# Nanobody substitutions at the MrfJ interface

The target is the bacterial protein MrfJ.

Target sequence: METEYIYFCVGTRIKEKRKYLGLSIVRLAEDMGITQQQFNRYERGTSRISIHYLMYLAEMFHVPVDYFFDQE

Starting nanobody, numbered sequentially along the chain: QVQLQESGGGLVQAGGSLRLSCAASGFTFPIIIMGWYRQAPGKEREFVAAINLDGNTVYADSVKGRFTISRDNAKNTVYLQMNSLKPEDTAVYYCAALADVFSRYSRYWGQGTQVTVSS

Predicted structure:
Amino acid sequence: METEYIYFCVGTRIKEKRKYLGLSIVRLAEDMGITQQQFNRYERGTSRISIHYLMYLAEMFHVPVDYFFDQE
Amino acid sequence: QVQLQESGGGLVQAGGSLRLSCAASGFTFPIIIMGWYRQAPGKEREFVAAINLDGNTVYADSVKGRFTISRDNAKNTVYLQMNSLKPEDTAVYYCAALADVFSRYSRYWGQGTQVTVSS
């Protein structure tokens, strides 16, 4: 399923960049106004992250928003 | 320098099994996702399965319960165990790797390996 694969990839990229930057789920979830469990679901791709949250994470990670999507 | 090398394709009767392998070499950055796509003649390339560094997996609906993806991170190698093969699984299977290169995720493709399932 293309949709499941898309969110799987986005979530994996969020997790790996967060780990690289040394940022904690606790702080990010708090800043986003969500639970840690919801943040974990976004990282696993089992919940469909909204564009608003992706734009916020792009700002926090200092990357363009297309960082989370496939590049050709 | 970067290479993805598939193996394990071939001809098999319906109901049979094959195991595909793909070894990645020459990557100087972490490969965060490895996976498989396939392309049948006259069709667009379609997603089959993927696995990340934590071992989380995702499958296309058409292969769930029949195919299993696995990964050996020490060898940078991904495997696709294909069971209960059907003629509609006939395609060229491509290995794919997604690596983080200077805050960009780049996708790399193998050459492909032919899988032919006879009825």
């Amino acid at each position: 399923m293309e949709t499941e694969y898309i969110y799987f990839c986005v979530g994996t990229r969020i997790k790996e960049k967060r780990k690289y930057l040394g940022l904690s789920i606790v702080r990010l979830a708090e800043d986003m106004g969500i639970t840690q469990q919801q943040f974990n679901r976004y990282e696993r791709g089992t919940s469909r992250i909204s564009i608003h949250y992706l734009m916020y994470l792009a700002e926090m990670f200092h990357v363009p928003v297309d960082y989370f999507f496939d590049q050709e | 320098q970067v290479q993805l090398q598939e193996s394990g394709g071939g001809l098999v009767q319906a109901g049979g099994s094959l195991r595909l392998s793909c070894a990645a070499s020459g990557f100087t950055f972490p490969i965060i996702i490895m996976g498989w796509y396939r392309q049948a003649p006259g069709k667009e390339r379609e997603f089959v399965a993927a696995i990340n560094l934590d071992g989380n997996t995702v499958y296309a609906d058409s292969v769930k319960g029949r195919f299993t993806i696995s990964r050996d991170n020490a060898k940078n190698t991904v495997y696709l165990q294909m069971n209960s093969l059907k003629p509609e699984d006939t395609a060229v299977y491509y290995c794919a790797a997604l690596a983080d290169v200077f805050s960009r995720y780049s996708r790399y493709w193998g050459q492909g390996t032919q899988v032919t399932v006879s009825s």

All structures and outcomes here are computed predictions, and real binding may differ.

## CDR2 and the Asp70 contact

Problem: The binder's Thr57 lies in CDR2. How does T57V compare with the starting design?

Solution: T57V ranks about the same, so the start remains the current lead. Threonine and valine both only graze the target's Phe8, which suggests that trading a hydroxyl for a methyl matters little here.

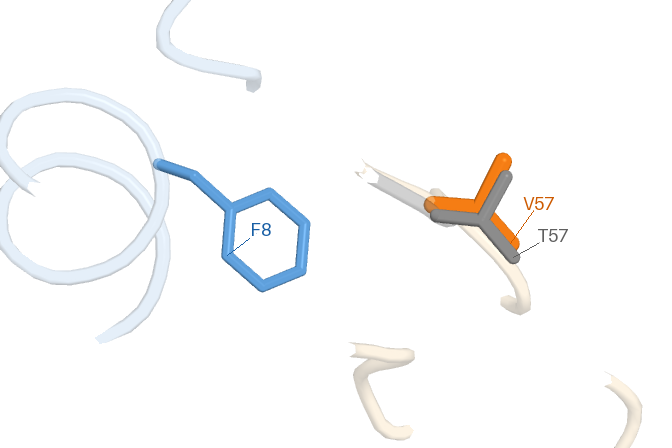
T57V beside target Phe8, with the old side chain in gray, the new one in orange and target residues in blue. The close-ups each come from a single predicted structure, whose polar contacts are dashed; the description keeps to bonds found in a majority of the models.

Problem: What follows when R107L removes a positive charge from CDR3?

Solution: With R107L, predicted affinity decreases. Arg107 hydrogen-bonds to the target's Tyr5 and forms a salt bridge with its Asp70, whereas leucine merely brushes its Gln71 and Glu72. The bond from binder Ser103 to target Lys17 also goes. Arginine's polar contacts appear to outweigh any repulsion from the target's nearby Arg13.

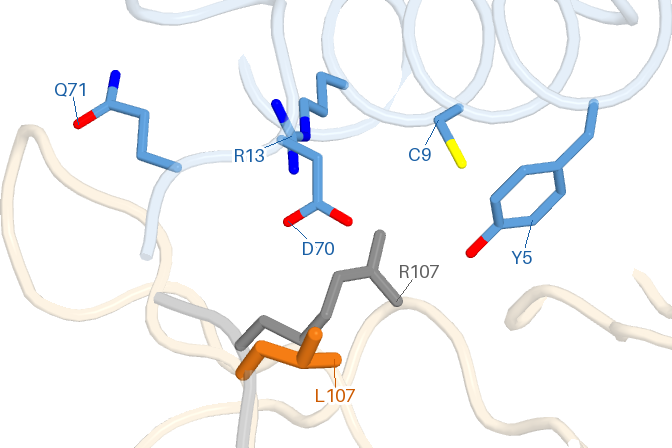
R107L with target Tyr5, Arg13, Asp70 and Gln71.

Problem: How does the design fare when L53R adds a positive charge to CDR2?

Solution: L53R ranks better and joins the current lead. Leucine hardly reaches the target's Glu16, but arginine forms a salt bridge with it. The binder's Asp54 also ceases to sit close to that glutamate, so an attraction plausibly replaces a repulsion.

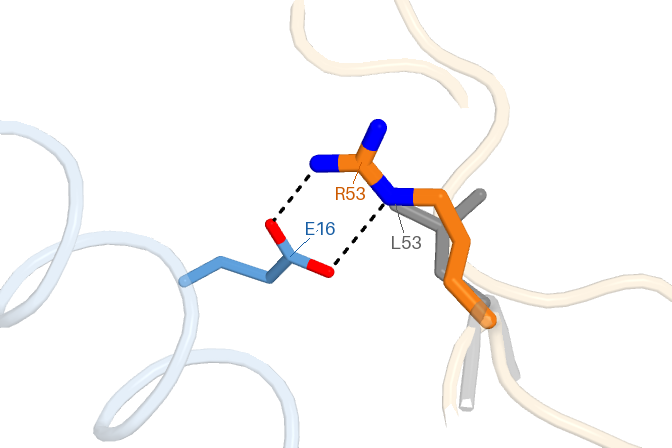
L53R and target Glu16.

Problem: N56S shortens a polar side chain in CDR2. What is the effect?

Solution: N56S is inferior by the score. Asn56 rests against the target's Arg44, while serine just skims its Phe8, and binder Asp54 stops packing against target Lys15. Serine may be too short to support this edge of the interface.

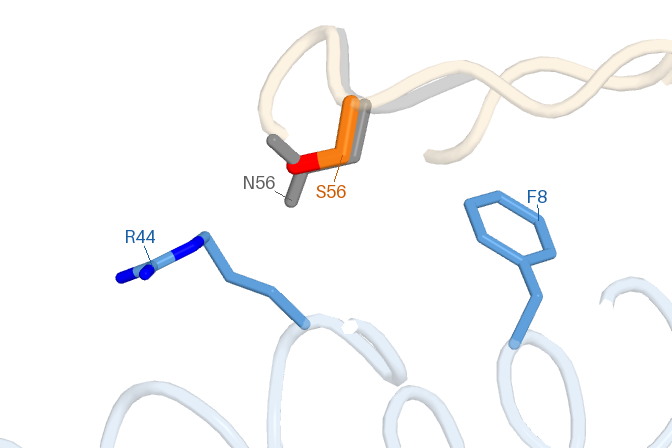
N56S with target Phe8 and Arg44.

## CDR3 and the helix from Tyr5 to Glu16

Problem: A design combines I33Y in CDR1 with S103W, Y105Q and R107N in CDR3. Where does it rank?

Solution: It ranks worse than the current lead. Tyr33 keeps isoleucine's packing against target Phe8, Cys9 and Thr12 and adds a hydrogen bond to Asp70. The binder's Trp103 lies against target Lys17 and Tyr20, replacing serine's bond to Lys17. However, Gln105 gives up target Tyr67, and Asn107 loses the polar links to target Tyr5 and Asp70. That last loss echoes R107L, though no single substitution can be blamed.

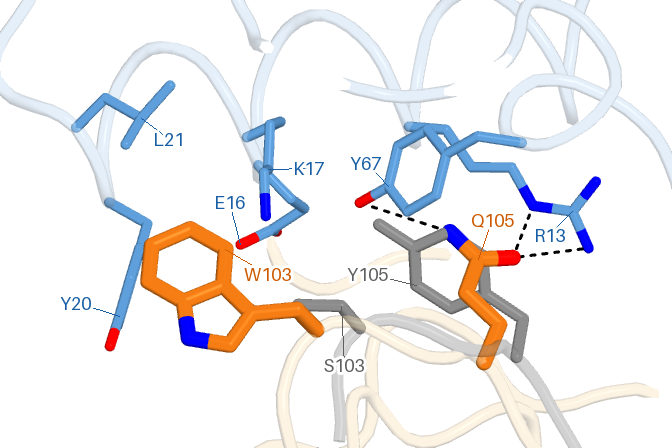
Y105Q and S103W with target Arg13, Lys17, Tyr20 and Tyr67.

Problem: What does S106H do in CDR3?

Solution: S106H leaves the ranking essentially unchanged and is not kept. Neither serine nor histidine makes a lasting contact with the target, so the ring apparently adds nothing to the interface.

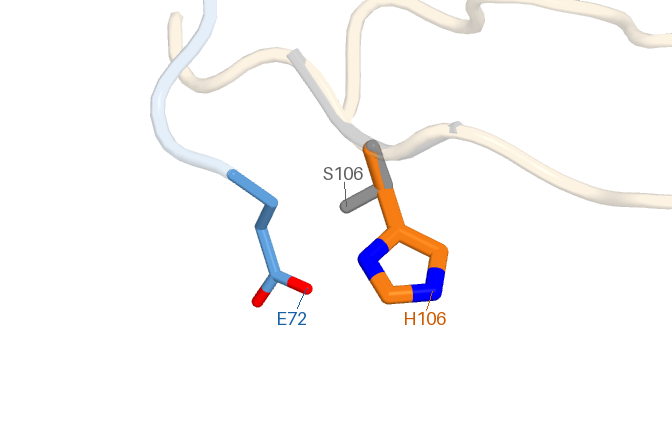
S106H and target Glu72.

Problem: A50S adds a hydroxyl in CDR2. How does the design respond?

Solution: Predicted affinity decreases sharply with A50S. Ala50 sits against the target's Tyr5, but the variant adopts a different pose, with Ser50 faintly touching the target's His62. A hydroxyl may be costly to bury against an aromatic ring, although the shifted pose makes any local explanation uncertain.

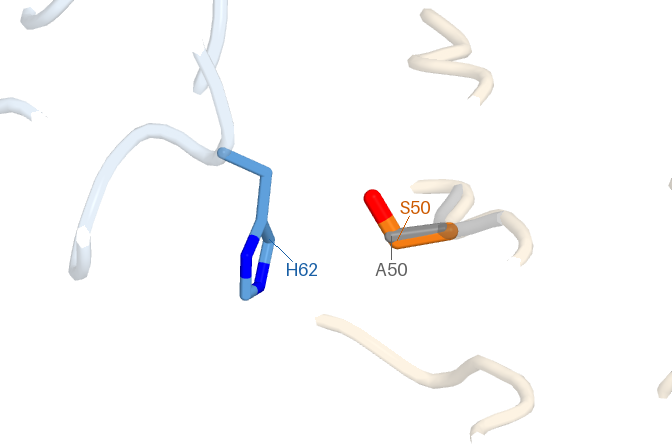
A50S near target His62, with the old binder laid onto the new pose.

Problem: I32L moves a side-chain branch in CDR1. How does it compare?

Solution: I32L is superior by the score and is carried forward with L53R. In the preceding lead, Ile32 packs against the target's Glu16; leucine reaches its Arg13 as well. CDR3 adjusts too: Leu98 meets target Asp70, Asp100 forms a salt bridge with target Arg13, and Tyr105 exchanges target Tyr67 for a hydrogen bond to the Cys9 backbone. Binder Ser103 releases target Lys17. The benefit may come partly from this wider rearrangement.

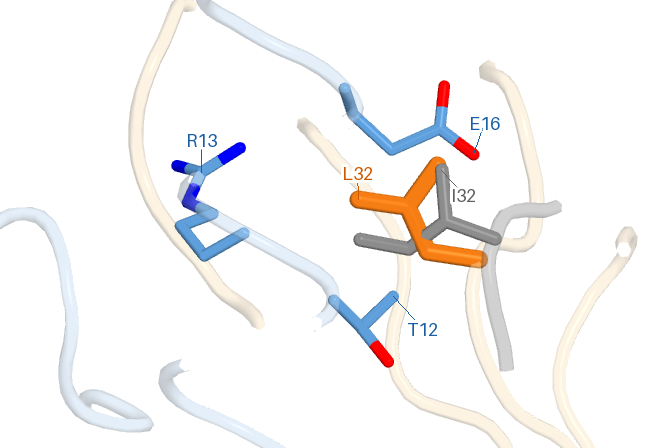
I32L with target Thr12, Arg13 and Glu16.

## The CDR loops around Phe8, Lys15 and Glu16

Problem: What results from combining L32I in CDR1, R53I and D54S in CDR2, and A99S in CDR3?

Solution: This design ranks far worse. Ile53 offers the target's Glu16 only packing, and Ser54 offers its Lys15 only a hydrogen bond, where each position had a salt bridge. Ile32 shifts from target Arg13 to Thr12, and binder Asp100 loses its bridge to Arg13. Position 99 has no stable contact either way. Lost charge pairing is a likely cause, but the individual shares are unknown.

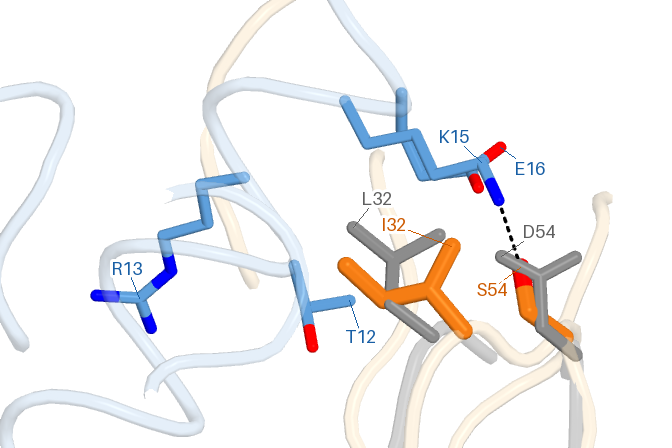
L32I and D54S with target Thr12, Arg13, Lys15 and Glu16.

Problem: How do N52T, N56T and V58I in CDR2 fare together with Y105I in CDR3?

Solution: Together they are far inferior by the score. Thr52 lacks asparagine's hydrogen bond to target Thr12, Thr56 moves from target Arg44 to Phe8, and Ile58 keeps valine's partners. Ile105 touches target Arg13 and Tyr67 but loses the Cys9 bond and the packing along Phe68 to Asp70. Binder Ala50 and Asp54 also lose packing. New contacts from binder Asp100 to target Lys17 and Tyr67 evidently do not make up for these scattered losses.

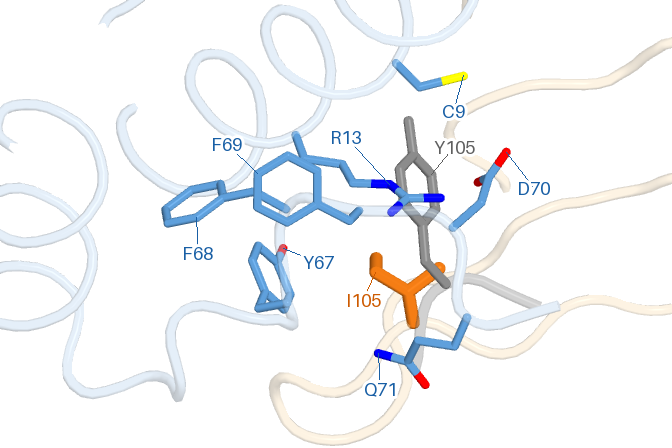
Y105I with target Cys9, Arg13 and Tyr67 through Gln71.

## CDR3 and the target's C-terminal loop

Problem: S106I puts a hydrophobic side chain into CDR3. What happens?

Solution: S106I ranks about level with the current lead, which stays in place. Unlike serine, isoleucine packs against the target's Glu72. A nonpolar touch on a charged terminal residue is probably worth little.

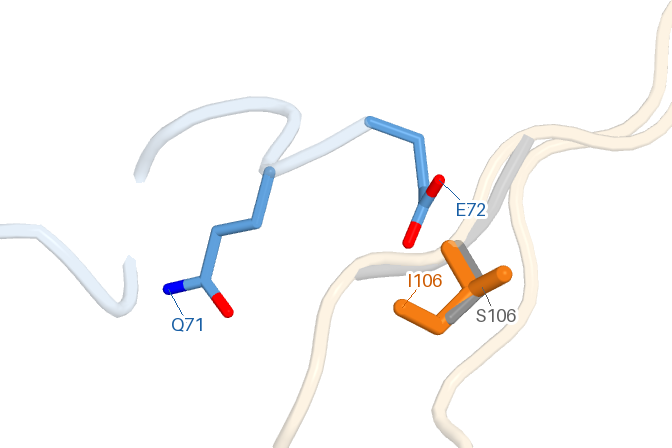
S106I with target Gln71 and Glu72.

Problem: I33M, V58I, R104N and R107Y span all three CDRs. What is their combined effect?

Solution: Predicted affinity decreases greatly. Met33 loses target Thr12, Ile58 packs as valine did, and Asn104 drops arginine's faint contacts with target Arg13 and Gln71. Tyr107 hydrogen-bonds to target Tyr5 and Asp70 but cannot form the salt bridge. Binder Ala50 also parts from target Tyr5 and Phe8. Both the lost charge and the lost packing could contribute.

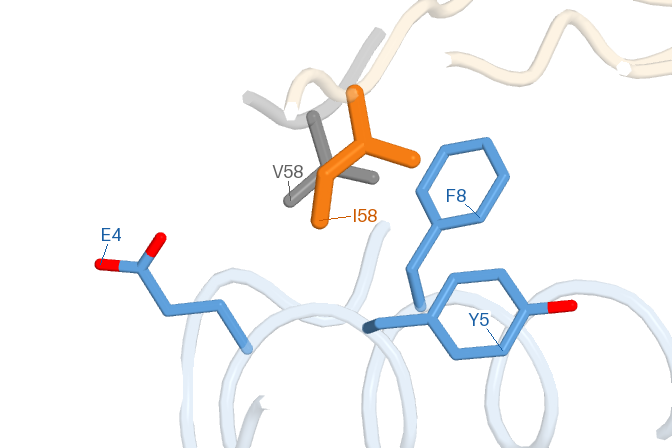
V58I with target Glu4, Tyr5 and Phe8.

Problem: Y105L replaces an aromatic side chain in CDR3 with an aliphatic one. Where does it rank?

Solution: Y105L roughly ties with the current lead and is not adopted. Tyr105 bonds to the target's Cys9 backbone and packs against Cys9, Arg13 and Phe68 to Asp70; leucine retains only Arg13. The bond from binder Tyr37 to target Tyr5 disappears too. The contacts do not explain why the ranking holds.

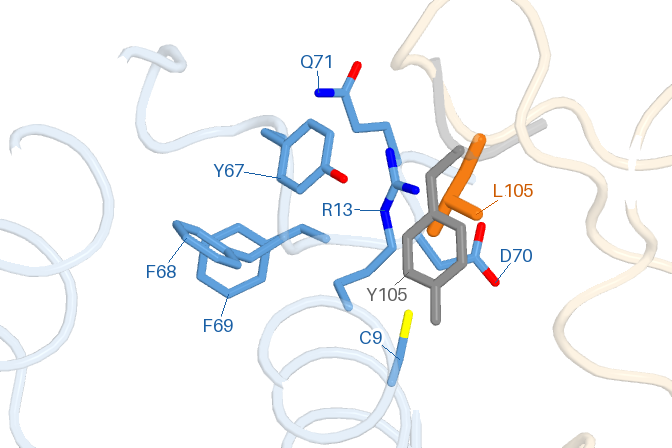
Y105L with target Cys9, Arg13 and Tyr67 through Gln71.

Problem: What happens when L32I in CDR1 accompanies L98S, Y105L and S106I in CDR3?

Solution: Predicted affinity increases, and this design becomes the current lead. Ser98 hydrogen-bonds to the target's Asp70, a carboxylate against which leucine could only pack. Leu105 lies against target Arg13, Phe69 and Asp70, and the backbones of binder Leu105 and Arg107 both bond to the backbone of target Gln71, which Ile106 only grazes. Ile32 keeps target Glu16 but loses Arg13. Elsewhere, binder Tyr37 and Val58 release target Tyr5, and binder Asn56 leaves target Arg44.

Closer pairing of CDR3 with the target's loop plausibly explains the gain. Y105L and S106I are each neutral alone, but L98S is not isolated, so the credit belongs to the combination.

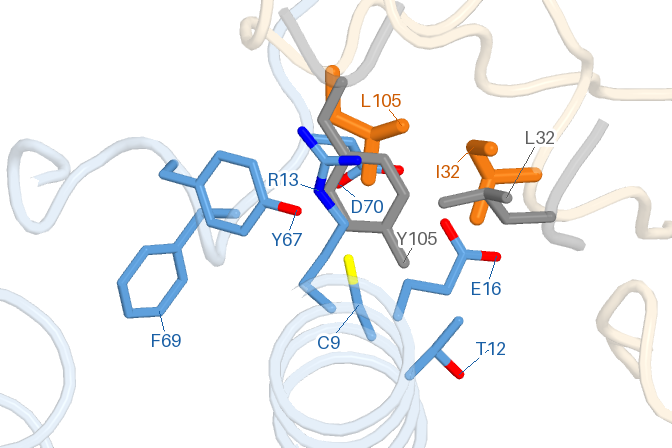
Y105L and L32I with target Arg13, Glu16, Phe69 and Asp70.

Problem: In this setting, how does L105F compare?

Solution: L105F ranks far worse. Phenylalanine keeps the target's Arg13 but loses its Phe69 and Asp70, along with the backbone bond to Gln71. Binder Ser103 also lets go of target Arg13 and Tyr67. Since tyrosine matches leucine in the previous lead, rings are not excluded in general; this one may fit the rearranged loop poorly, and it lacks tyrosine's hydroxyl.

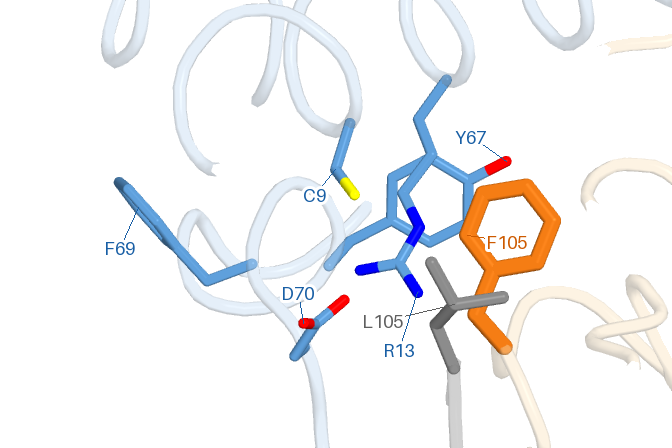
L105F with target Arg13, Tyr67, Phe69 and Asp70.

## CDR2 and CDR3 around Tyr5

Problem: A design joins R53L in CDR2 to S98T, S103G and I106R in CDR3. How does it fare?

Solution: It is inferior by the score. Leu53 forfeits the salt bridge to target Glu16, Thr98 bonds to target Tyr5 instead of Asp70, and Gly103 keeps a backbone bond to target Arg13 but loses Tyr67. Arg106 gains a salt bridge with target Glu72, while Arg107 loses its backbone bond to target Gln71. The result agrees with the earlier benefit of L53R without isolating that position.

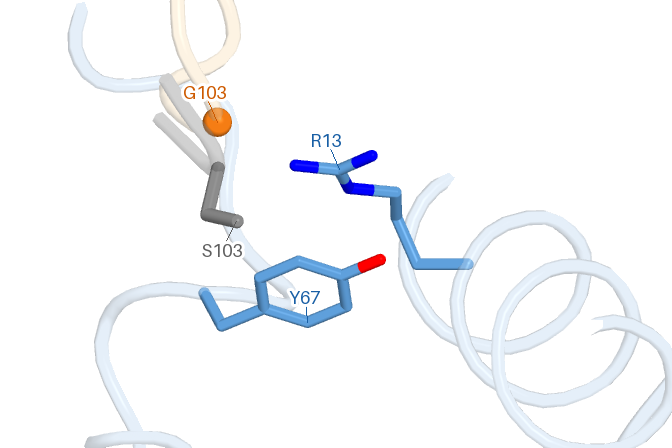
S103G with target Arg13 and Tyr67.

Problem: What comes of N52K in CDR2 with S98R, S103V and L105Y in CDR3?

Solution: The design ranks far worse. In the current lead, Asn52 bonds to target Thr12, Ser98 to target Asp70, Ser103 to target Arg13 and Leu105 to target Gln71. The variant cannot be placed reliably on MrfJ, so its contacts are unknown. Crowding by larger side chains is only a guess.

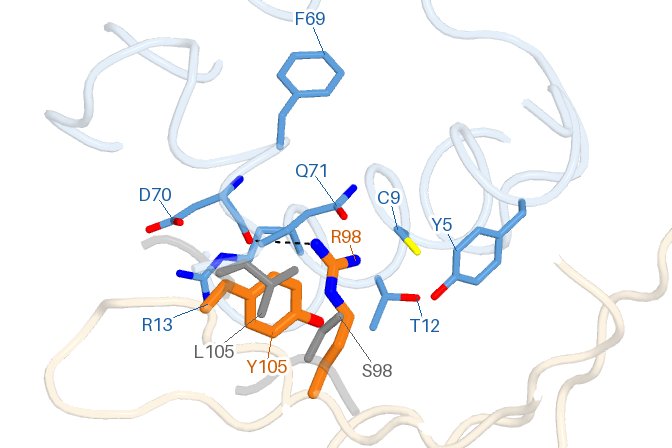
L105Y and S98R with target Tyr5, Arg13, Phe69, Asp70 and Gln71.

Problem: A50W places an indole ring in CDR2. What is the outcome?

Solution: With A50W, predicted affinity decreases. Tryptophan packs against the target's Tyr5 and Phe8, as alanine does. Yet binder Phe47 loses target Tyr5, Leu105 loses target Phe69, and Arg107 loses its backbone bond to target Gln71. The added bulk probably pushes other parts of the interface apart.

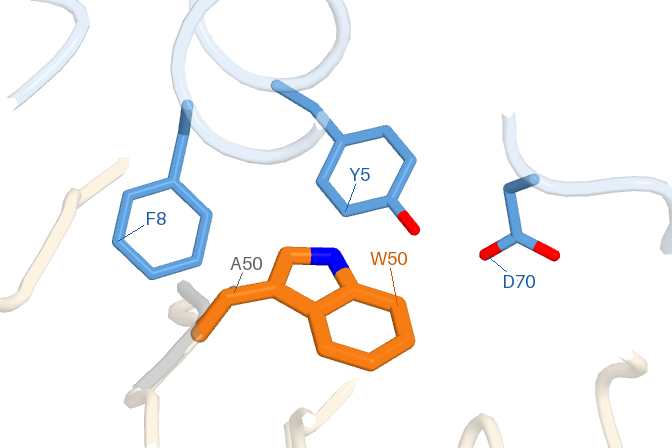
A50W with target Tyr5, Phe8 and Asp70.

## The whole interface

The best design overall carries L53R, L98S, Y105L and S106I, with position 32 back to isoleucine, and ranks far better than the start.

Final sequence: QVQLQESGGGLVQAGGSLRLSCAASGFTFPIIIMGWYRQAPGKEREFVAAINRDGNTVYADSVKGRFTISRDNAKNTVYLQMNSLKPEDTAVYYCAASADVFSRLIRYWGQGTQVTVSS

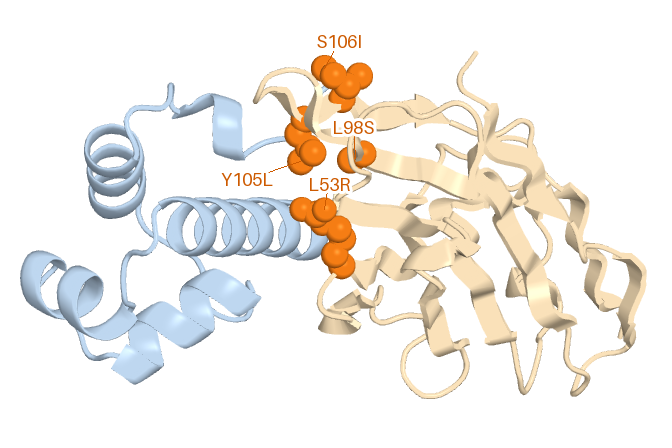
The final complex, with MrfJ in pale blue, the binder in pale orange and side chains that differ from the start as orange spheres.

Against the target's Tyr5, Phe8, Cys9 and Thr12, the predictions favor a nonpolar binder surface made of Ile33, Phe47, Ala50 and Val58, with Asn52 supplying a hydrogen bond. Position 50 does best small and nonpolar. Farther along that helix they favor complementary charges: binder Arg53, Asp54 and Asp100 opposite target Glu16, Lys15 and Arg13, respectively. Of these, only Arg53 is tested alone.

At the target's Phe69 to Gln71, the favored CDR3 combines a small hydrogen-bonding Ser98, an aliphatic Leu105 and a positive Arg107, with its backbone paired to target Gln71. Binder positions 57 and 106 tolerate the single substitutions tried. The predictions argue against a hydroxyl or great bulk at 50, serine at 56, phenylalanine at 105 in the final loop, and removing the charges that pair with the target.